Engineer: A lysine on one helix of the target, a response regulator transcription factor from Dyella, offers a positive charge beside a patch of leucines and alanines. A nanobody is modelled against that site.

The target, possibly a single domain, is: MATATQTIRVSFLDDHALVRLGLSRFVEQQPDLVIAGSYGASAEALTGLATSPTDVLVLDYALAPGDLSGSELILALKKKYPALNIIVLTASIDEMHMSACLEAGAAGVAHKKLPLPELMNAIRTIHGGQRFIDFQLSQP

The starting nanobody is: EVQLQASGGGLVQAGGSLRLSCAASRSLSDFFSLGWYRQAPGKQRELVASIIDGDILLYPDSVKGRFAISRDNAENTVYLQMNSLKPEDTAVYYCNTRDYRGNDFWGQGTQVTVSS

Computed backbone of the complex, before any changes:
Amino acid sequence: MATATQTIRVSFLDDHALVRLGLSRFVEQQPDLVIAGSYGASAEALTGLATSPTDVLVLDYALAPGDLSGSELILALKKKYPALNIIVLTASIDEMHMSACLEAGAAGVAHKKLPLPELMNAIRTIHGGQRFIDFQLSQP
Amino acid sequence: EVQLQASGGGLVQAGGSLRLSCAASRSLSDFFSLGWYRQAPGKQRELVASIIDGDILLYPDSVKGRFAISRDNAENTVYLQMNSLKPEDTAVYYCNTRDYRGNDFWGQGTQVTVSS
Repeated sequence: MATATQTIRVSFLDDHALVRLGLSRFVEQQPDLVIAGSYGASAEALTGLATSPTDVLVLDYALAPGDLSGSELILALKKKYPALNIIVLTASIDEMHMSACLEAGAAGVAHKKLPLPELMNAIRTIHGGQRFIDFQLSQP
Repeated sequence: EVQLQASGGGLVQAGGSLRLSCAASRSLSDFFSLGWYRQAPGKQRELVASIIDGDILLYPDSVKGRFAISRDNAENTVYLQMNSLKPEDTAVYYCNTRDYRGNDFWGQGTQVTVSS
């Protein structure tokens, strides 16, 4: 009997190293997920994704001041990596920013406080070809 | 530390063309992104065109096919060619650059007015 192993390659872009460390440790506990890259700035991610193929990028909406971020960054990432699925983490419940992310090509948007097990399931959902929208962001 | 000098704005009739220039005080190869943004009265500043990481060109649908961003590395100058101009293109146009360290820099605006 042949066994096929499928893993989802996950990368992070967040300017806070402790956040990336915590996400990495939790992903490493998931047998179906593997870490492909961990980036602190938009330029690092744009170049790094070329050499570390990624299925799902977990992207912090707010990067360091002056960095490329938000919908412009999502557009750039999707233009360079059309197959990349992006889930955006945000502290904002602003529906206009959520809509801008989705229009730019994000596959999902979630609050930064989404419990980590639910974030892992969101990654799986997006990899499977469906969108993920955190109900807290979409509800008044 | 980085100075950007935008020029080339003016009054033009609808359907006309205009070319904006942005001269940088440093080599363009120092910048992760080069871009043009605009702001009409009462509106938020919006992207018009950008070059990211040397070769990613972004245009919003409102200008795609009419505007073209380009650069001259020898002259440290970024250009915006604007064709088929419409009254809704009336705005102050700003150039912006970002370096690879996350710092951004803005030029002074240049006014573009498109009459019907």

How do they meet?

Analyst: Every structure and outcome here is a model's prediction, not a measurement. Numbering runs sequentially along each chain, without an antibody scheme. The binder's CDR2 lies along the helix bearing the target's E72, L75, A76, K79 and that lysine, K80. CDR1 reaches a second helix around A43, and CDR3 meets the loop from G66 to L68. Each candidate is compared with the template, the best design so far.

Engineer: Is the binder with D53R+Y100F going to bind worse?

Analyst: Yes, far worse in the prediction, with no reliable pose. The binder's D53 forms a salt bridge with the target's K80, and Y100 rests against the target's A43. Arginine probably repels the lysine, though the two swaps cannot be separated.

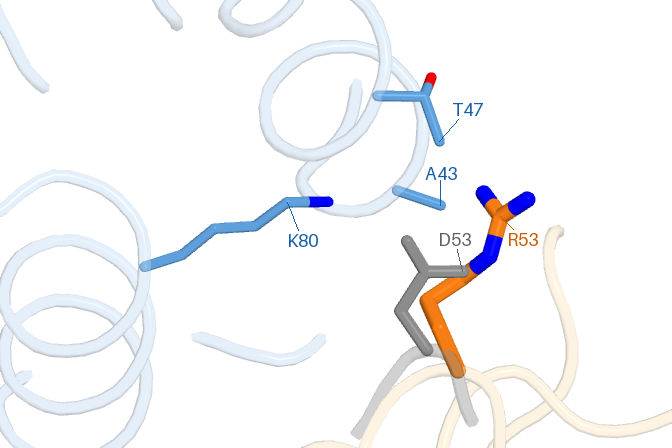
D53R overlaid on the template's pose, with the old side chain gray, the new one orange and the target's A43, T47 and K80 blue. Each close-up shows one of several predicted models, with close polar atoms joined by dashes; only those that persist from model to model count as bonds in the text.

Engineer: Does D104E weaken or strengthen the grip?

Analyst: It strengthens the predicted grip and becomes the template. This CDR3 residue touches the target's G66 both before and after. Glutamate keeps the charge and adds reach, but the contacts don't explain the gain.

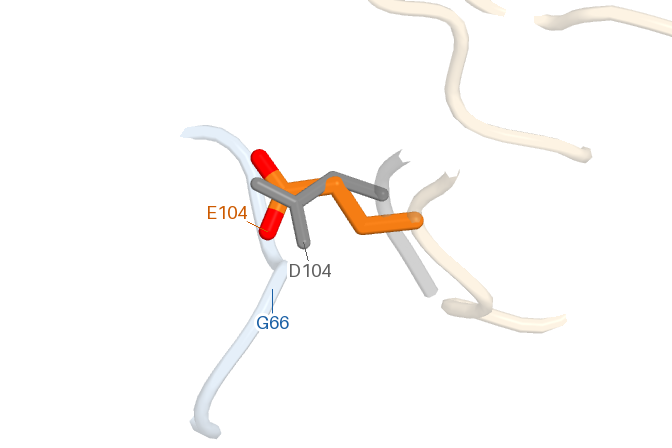
D104E beside the target's G66.

Engineer: Would F32Y+D53E outcompete the template?

Analyst: No, it is predicted to lose badly. The binder's F32 nestles against the target's S42, A43, L46 and L68. Tyrosine keeps the last three contacts and hydrogen-bonds to S42 and D67. E53 still pairs with K80, while touching L46 and hydrogen-bonding to T47. However, the binder's S50 loses a hydrogen bond to the target's E72, and I56 leaves A76, although L58 reaches K79. The larger side chains may shift CDR2.

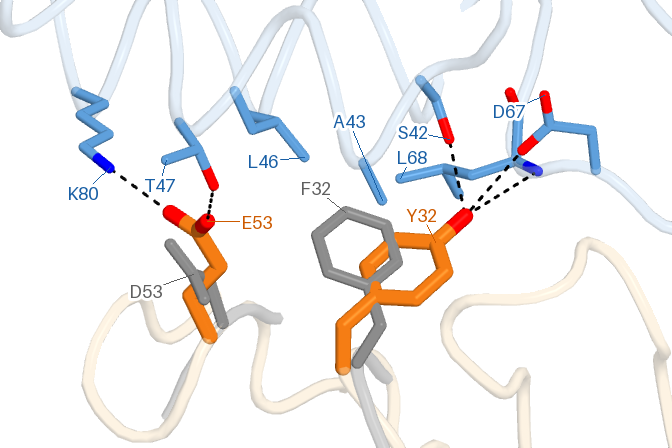
F32Y+D53E with the target's S42, A43, L46, T47, D67, L68 and K80.

Engineer: Does I56W gain or lose affinity?

Analyst: It loses a great deal of predicted affinity, and no dependable pose emerges. The binder's I56 fits against the target's A76, K79 and K80. Tryptophan is probably too bulky to lie so close to that helix.

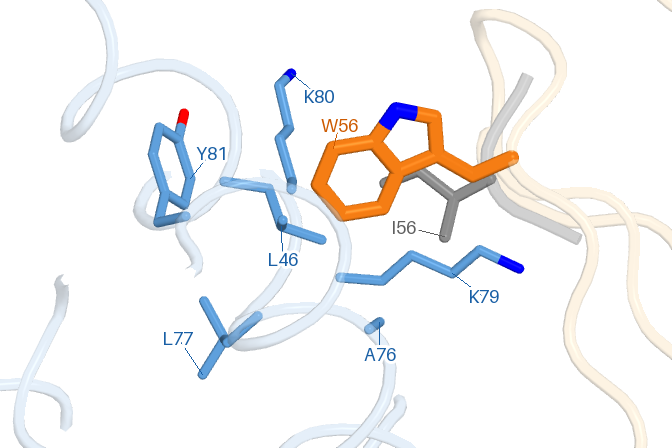
I56W overlaid on the template's pose, near the target's L46, A76, K79 and K80.

Engineer: Gain, loss or no change from D53N+L58S?

Analyst: A large predicted loss, with the binder's placement uncertain. Asparagine removes the charge facing the target's K80, while serine gives up the leucine that covers the target's E72, L75 and A76. Either could be responsible.

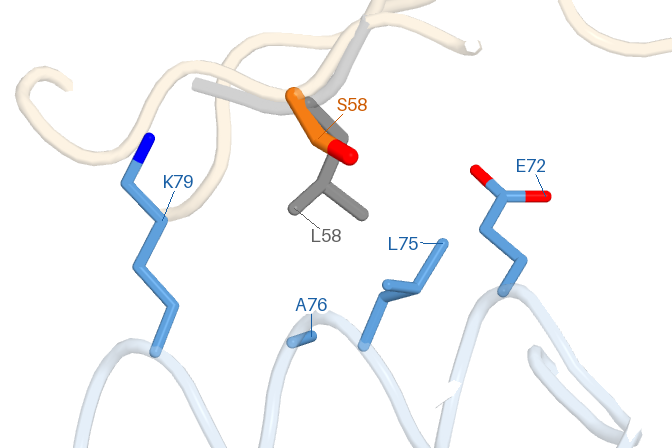
L58S overlaid on the template's pose, near the target's E72, L75, A76 and K79.

Engineer: Will R98F+Y100I bind worse?

Analyst: Yes, it is expected to bind much worse, and it finds no convincing pose. The binder's R98 hydrogen-bonds to the backbone of the target's G66 and leans on L68, whereas Y100 only grazes A43. Phenylalanine's ring cannot make that bond, which makes it the likelier cause, though both change together.

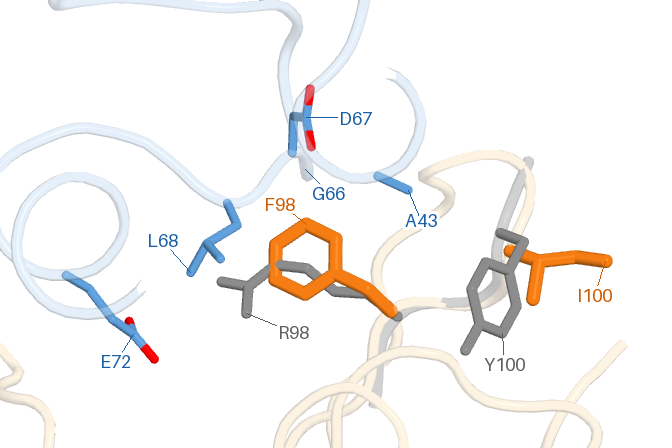
R98F+Y100I overlaid on the template's pose, near the target's A43, G66, D67 and L68.

Engineer: Does F32M loosen or tighten the hold?

Analyst: It loosens the modelled hold. Methionine keeps the target's L46 and L68 but lets go of S42 and A43, and a new contact between the binder's L58 and the target's K79 doesn't compensate. A flexible chain seems to cover this patch less well than a flat ring.

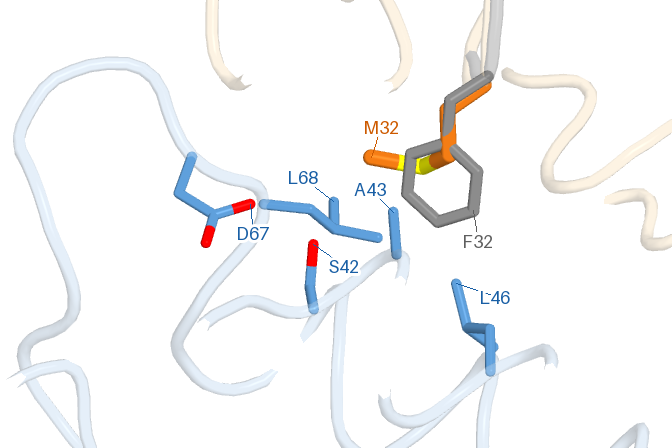
F32M among the target's S42, A43, L46 and L68.

Engineer: Would L58F beat the template for the target?

Analyst: No, it is predicted to fall far behind. The ring keeps the target's E72 and L75 but loses A76. The binder's framework residue Y37 also loses its hydrogen bond to E72, even as I52 picks up E72 and Y100 reaches T47. The extra bulk apparently disturbs how the binder sits on the helix.

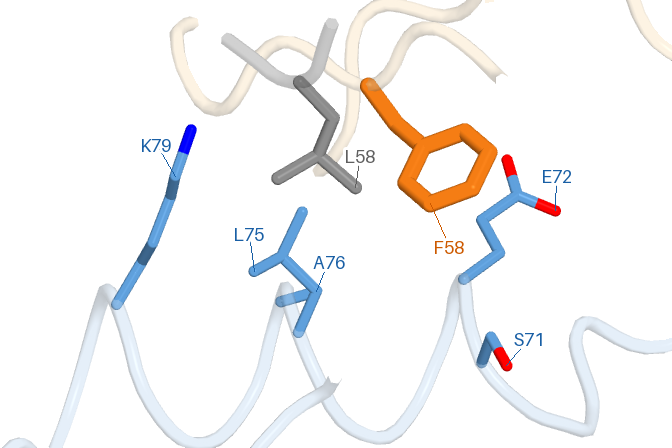
L58F facing the target's E72, L75, A76 and K79.

Engineer: What does D53P do to affinity?

Analyst: Predicted affinity drops sharply, leaving no trustworthy pose. Proline cannot form the salt bridge to the target's K80, and it may also distort the CDR2 backbone.

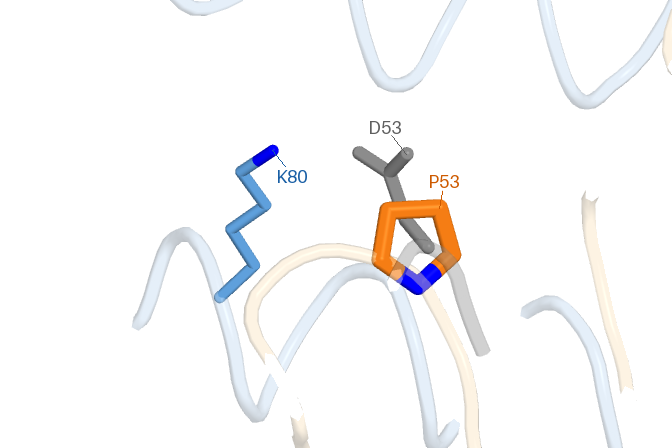
D53P overlaid on the template's pose, beside the target's K80.

Engineer: Gain, loss or no change from L58I+E104S?

Analyst: A predicted gain, so both swaps enter the template. The binder's I58 holds the target's L75 and A76 but no longer touches E72, and S104 meets G66 as glutamate does. Isoleucine may suit the nonpolar spot better, or dropping an acid near the target's D67 may help. Neither swap can take the credit alone.

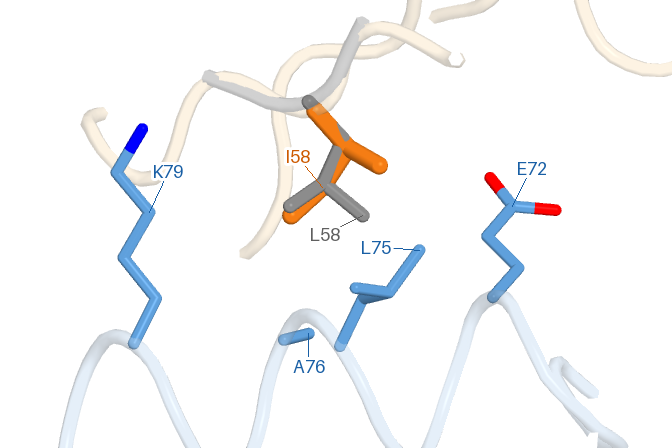
L58I facing the target's E72, L75, A76 and K79.

Engineer: Is F32L+L57P going to bind worse?

Analyst: Yes, far worse according to the model. The binder's L32 retains the target's A43 and L68 but loses S42 and L46. P57 preserves the backbone hydrogen bond to the target's K79, yet neighboring I56 slips off A76. Thinner packing and a constrained backbone could both contribute.

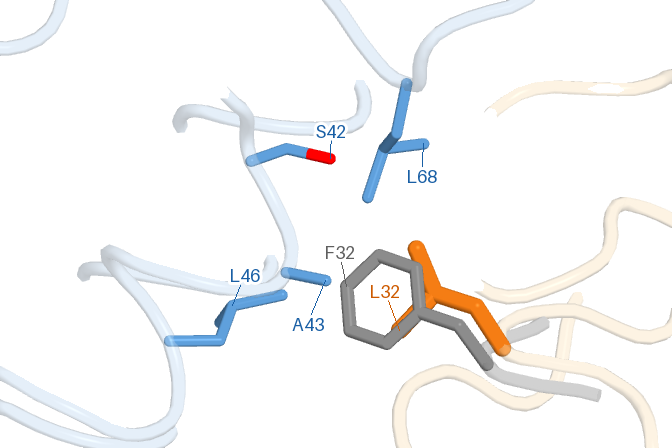
F32L with the target's S42, A43, L46 and L68.

Engineer: Does F32L+L57I weaken or strengthen the grip?

Analyst: It weakens the predicted grip, though less severely than the proline version. The binder's L32 now touches only the target's A43, while I57 keeps the backbone bond to K79. The lost packing is a plausible cause, and the comparison suggests that proline at 57 carries an extra cost.

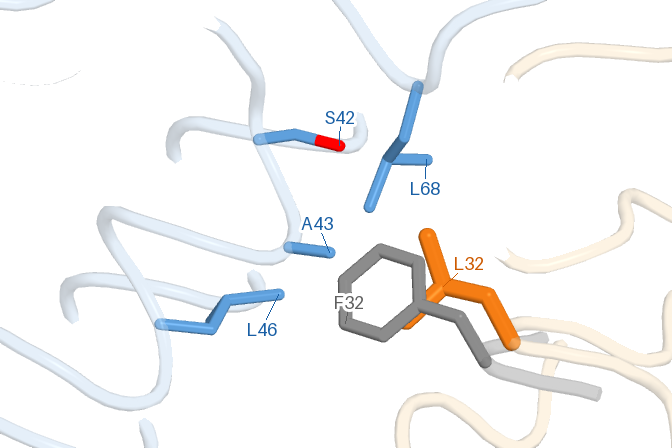
F32L in the L57I candidate, with the target's S42, A43, L46 and L68.

Engineer: Would R98Y outcompete the template?

Analyst: No, it is expected to lose by a wide margin, with no credible pose. The binder's R98 lies along the target's D67 and L68 while bonding to the G66 backbone. A rigid, neutral ring probably cannot replace that flexible, positive donor beside an acidic loop. This swap comes alone, so it points directly to the arginine.

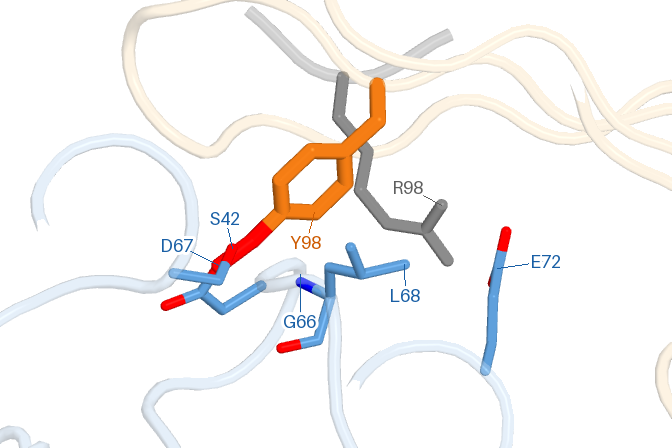
R98Y near the target's G66, D67, L68 and E72.

Engineer: Does I52R+S104T gain or lose affinity?

Analyst: It loses heavily in the prediction, and the pose is unresolved. The binder's I52 sits against the target's L68 and A76, a nonpolar setting likely to resist a long, charged arginine. Threonine adds only a methyl to the residue touching G66, but its share is unknown.

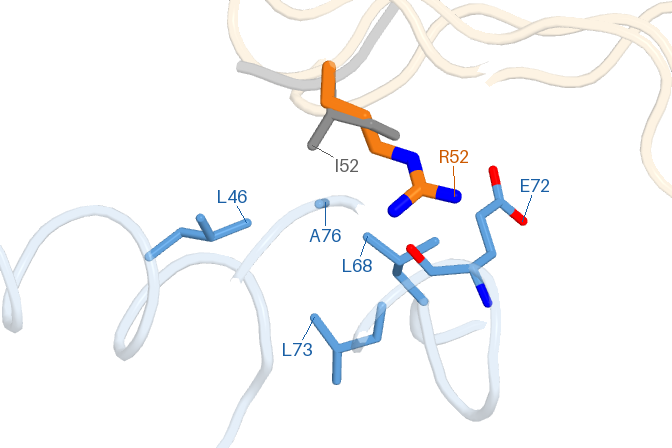
I52R overlaid on the template's pose, near the target's L46, L68, E72 and A76.

Engineer: Gain, loss or no change from D53K?

Analyst: A large predicted loss, without a settled pose. The salt bridge partner of the target's K80 becomes another lysine, so attraction presumably turns into repulsion.

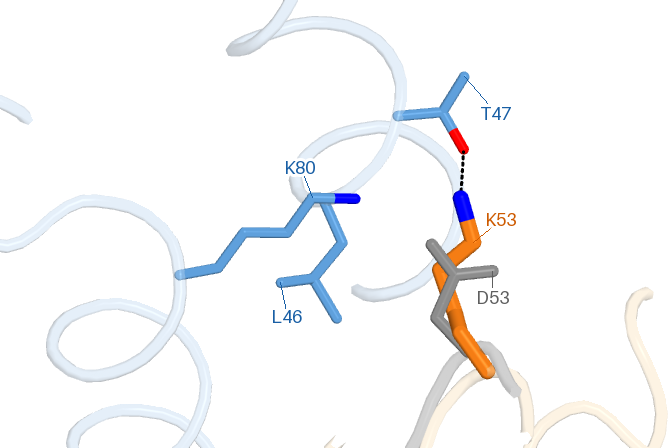
D53K near the target's L46, T47 and K80.

Engineer: Will D53I bind worse?

Analyst: Yes, its modelled binding is far worse, and no firm pose appears. Isoleucine brings neither a positive charge nor proline's constraint, so losing the aspartate that pairs with the target's K80 seems damaging in itself.

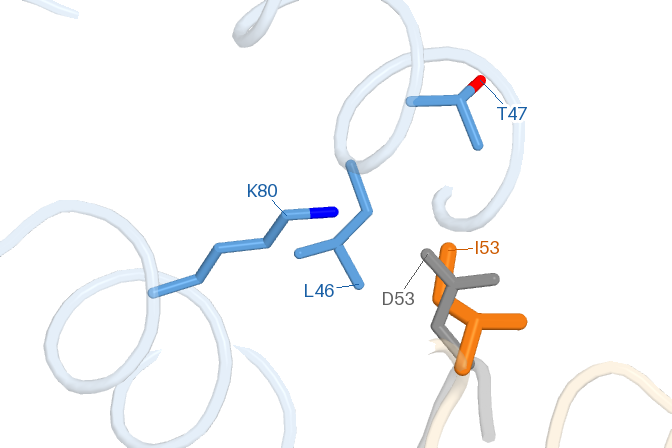
D53I overlaid on the template's pose, near the target's L46, T47 and K80.

Engineer: Which design comes out best overall?

Analyst: The one carrying L58I+D104S relative to the start, with position 104 passing through glutamate. It is predicted to bind far better than the starting nanobody, although confidence in its interface is only moderate.

Its sequence is: EVQLQASGGGLVQAGGSLRLSCAASRSLSDFFSLGWYRQAPGKQRELVASIIDGDILIYPDSVKGRFAISRDNAENTVYLQMNSLKPEDTAVYYCNTRDYRGNSFWGQGTQVTVSS

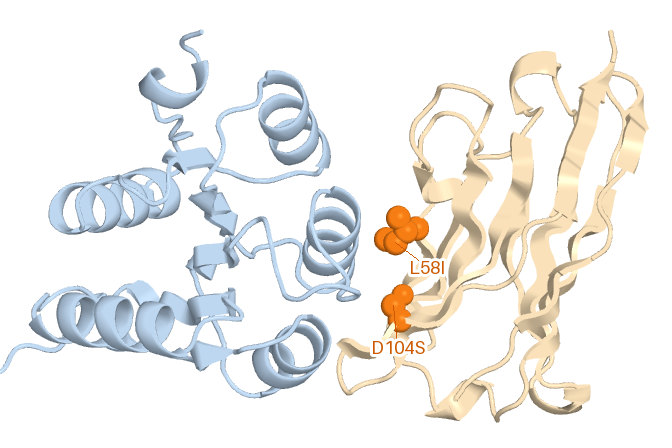
The final complex, with the target pale blue, the binder pale orange and the side chains of L58I+D104S as orange spheres.

Engineer: What does this target want from a binder?

Analyst: The predictions favor two charged anchors: the binder's D53 opposite the target's K80, and R98 against the loop from G66 to L68. Every candidate that replaces either fares far worse, even the one with glutamate at 53, although it also carries F32Y.

Alongside these, they favor closely fitting nonpolar side chains. That means phenylalanine at 32 over the target's S42, A43, L46 and L68, with isoleucines at 52, 56 and 58 gathered around the target's A76. The best design also keeps hydrogen bonds from Y37 and S50 to the target's E72, and from the backbone of 57 to K79. Position 104 appears more adaptable, with serine in the favored combination.

The predictions argue against large rings at 56, 58 or 98, against giving up the ring at 32, and against a positive or uncharged residue at 53. Arginine at 52 and proline at 57 also look unfavorable, though each appears only in a pair of swaps.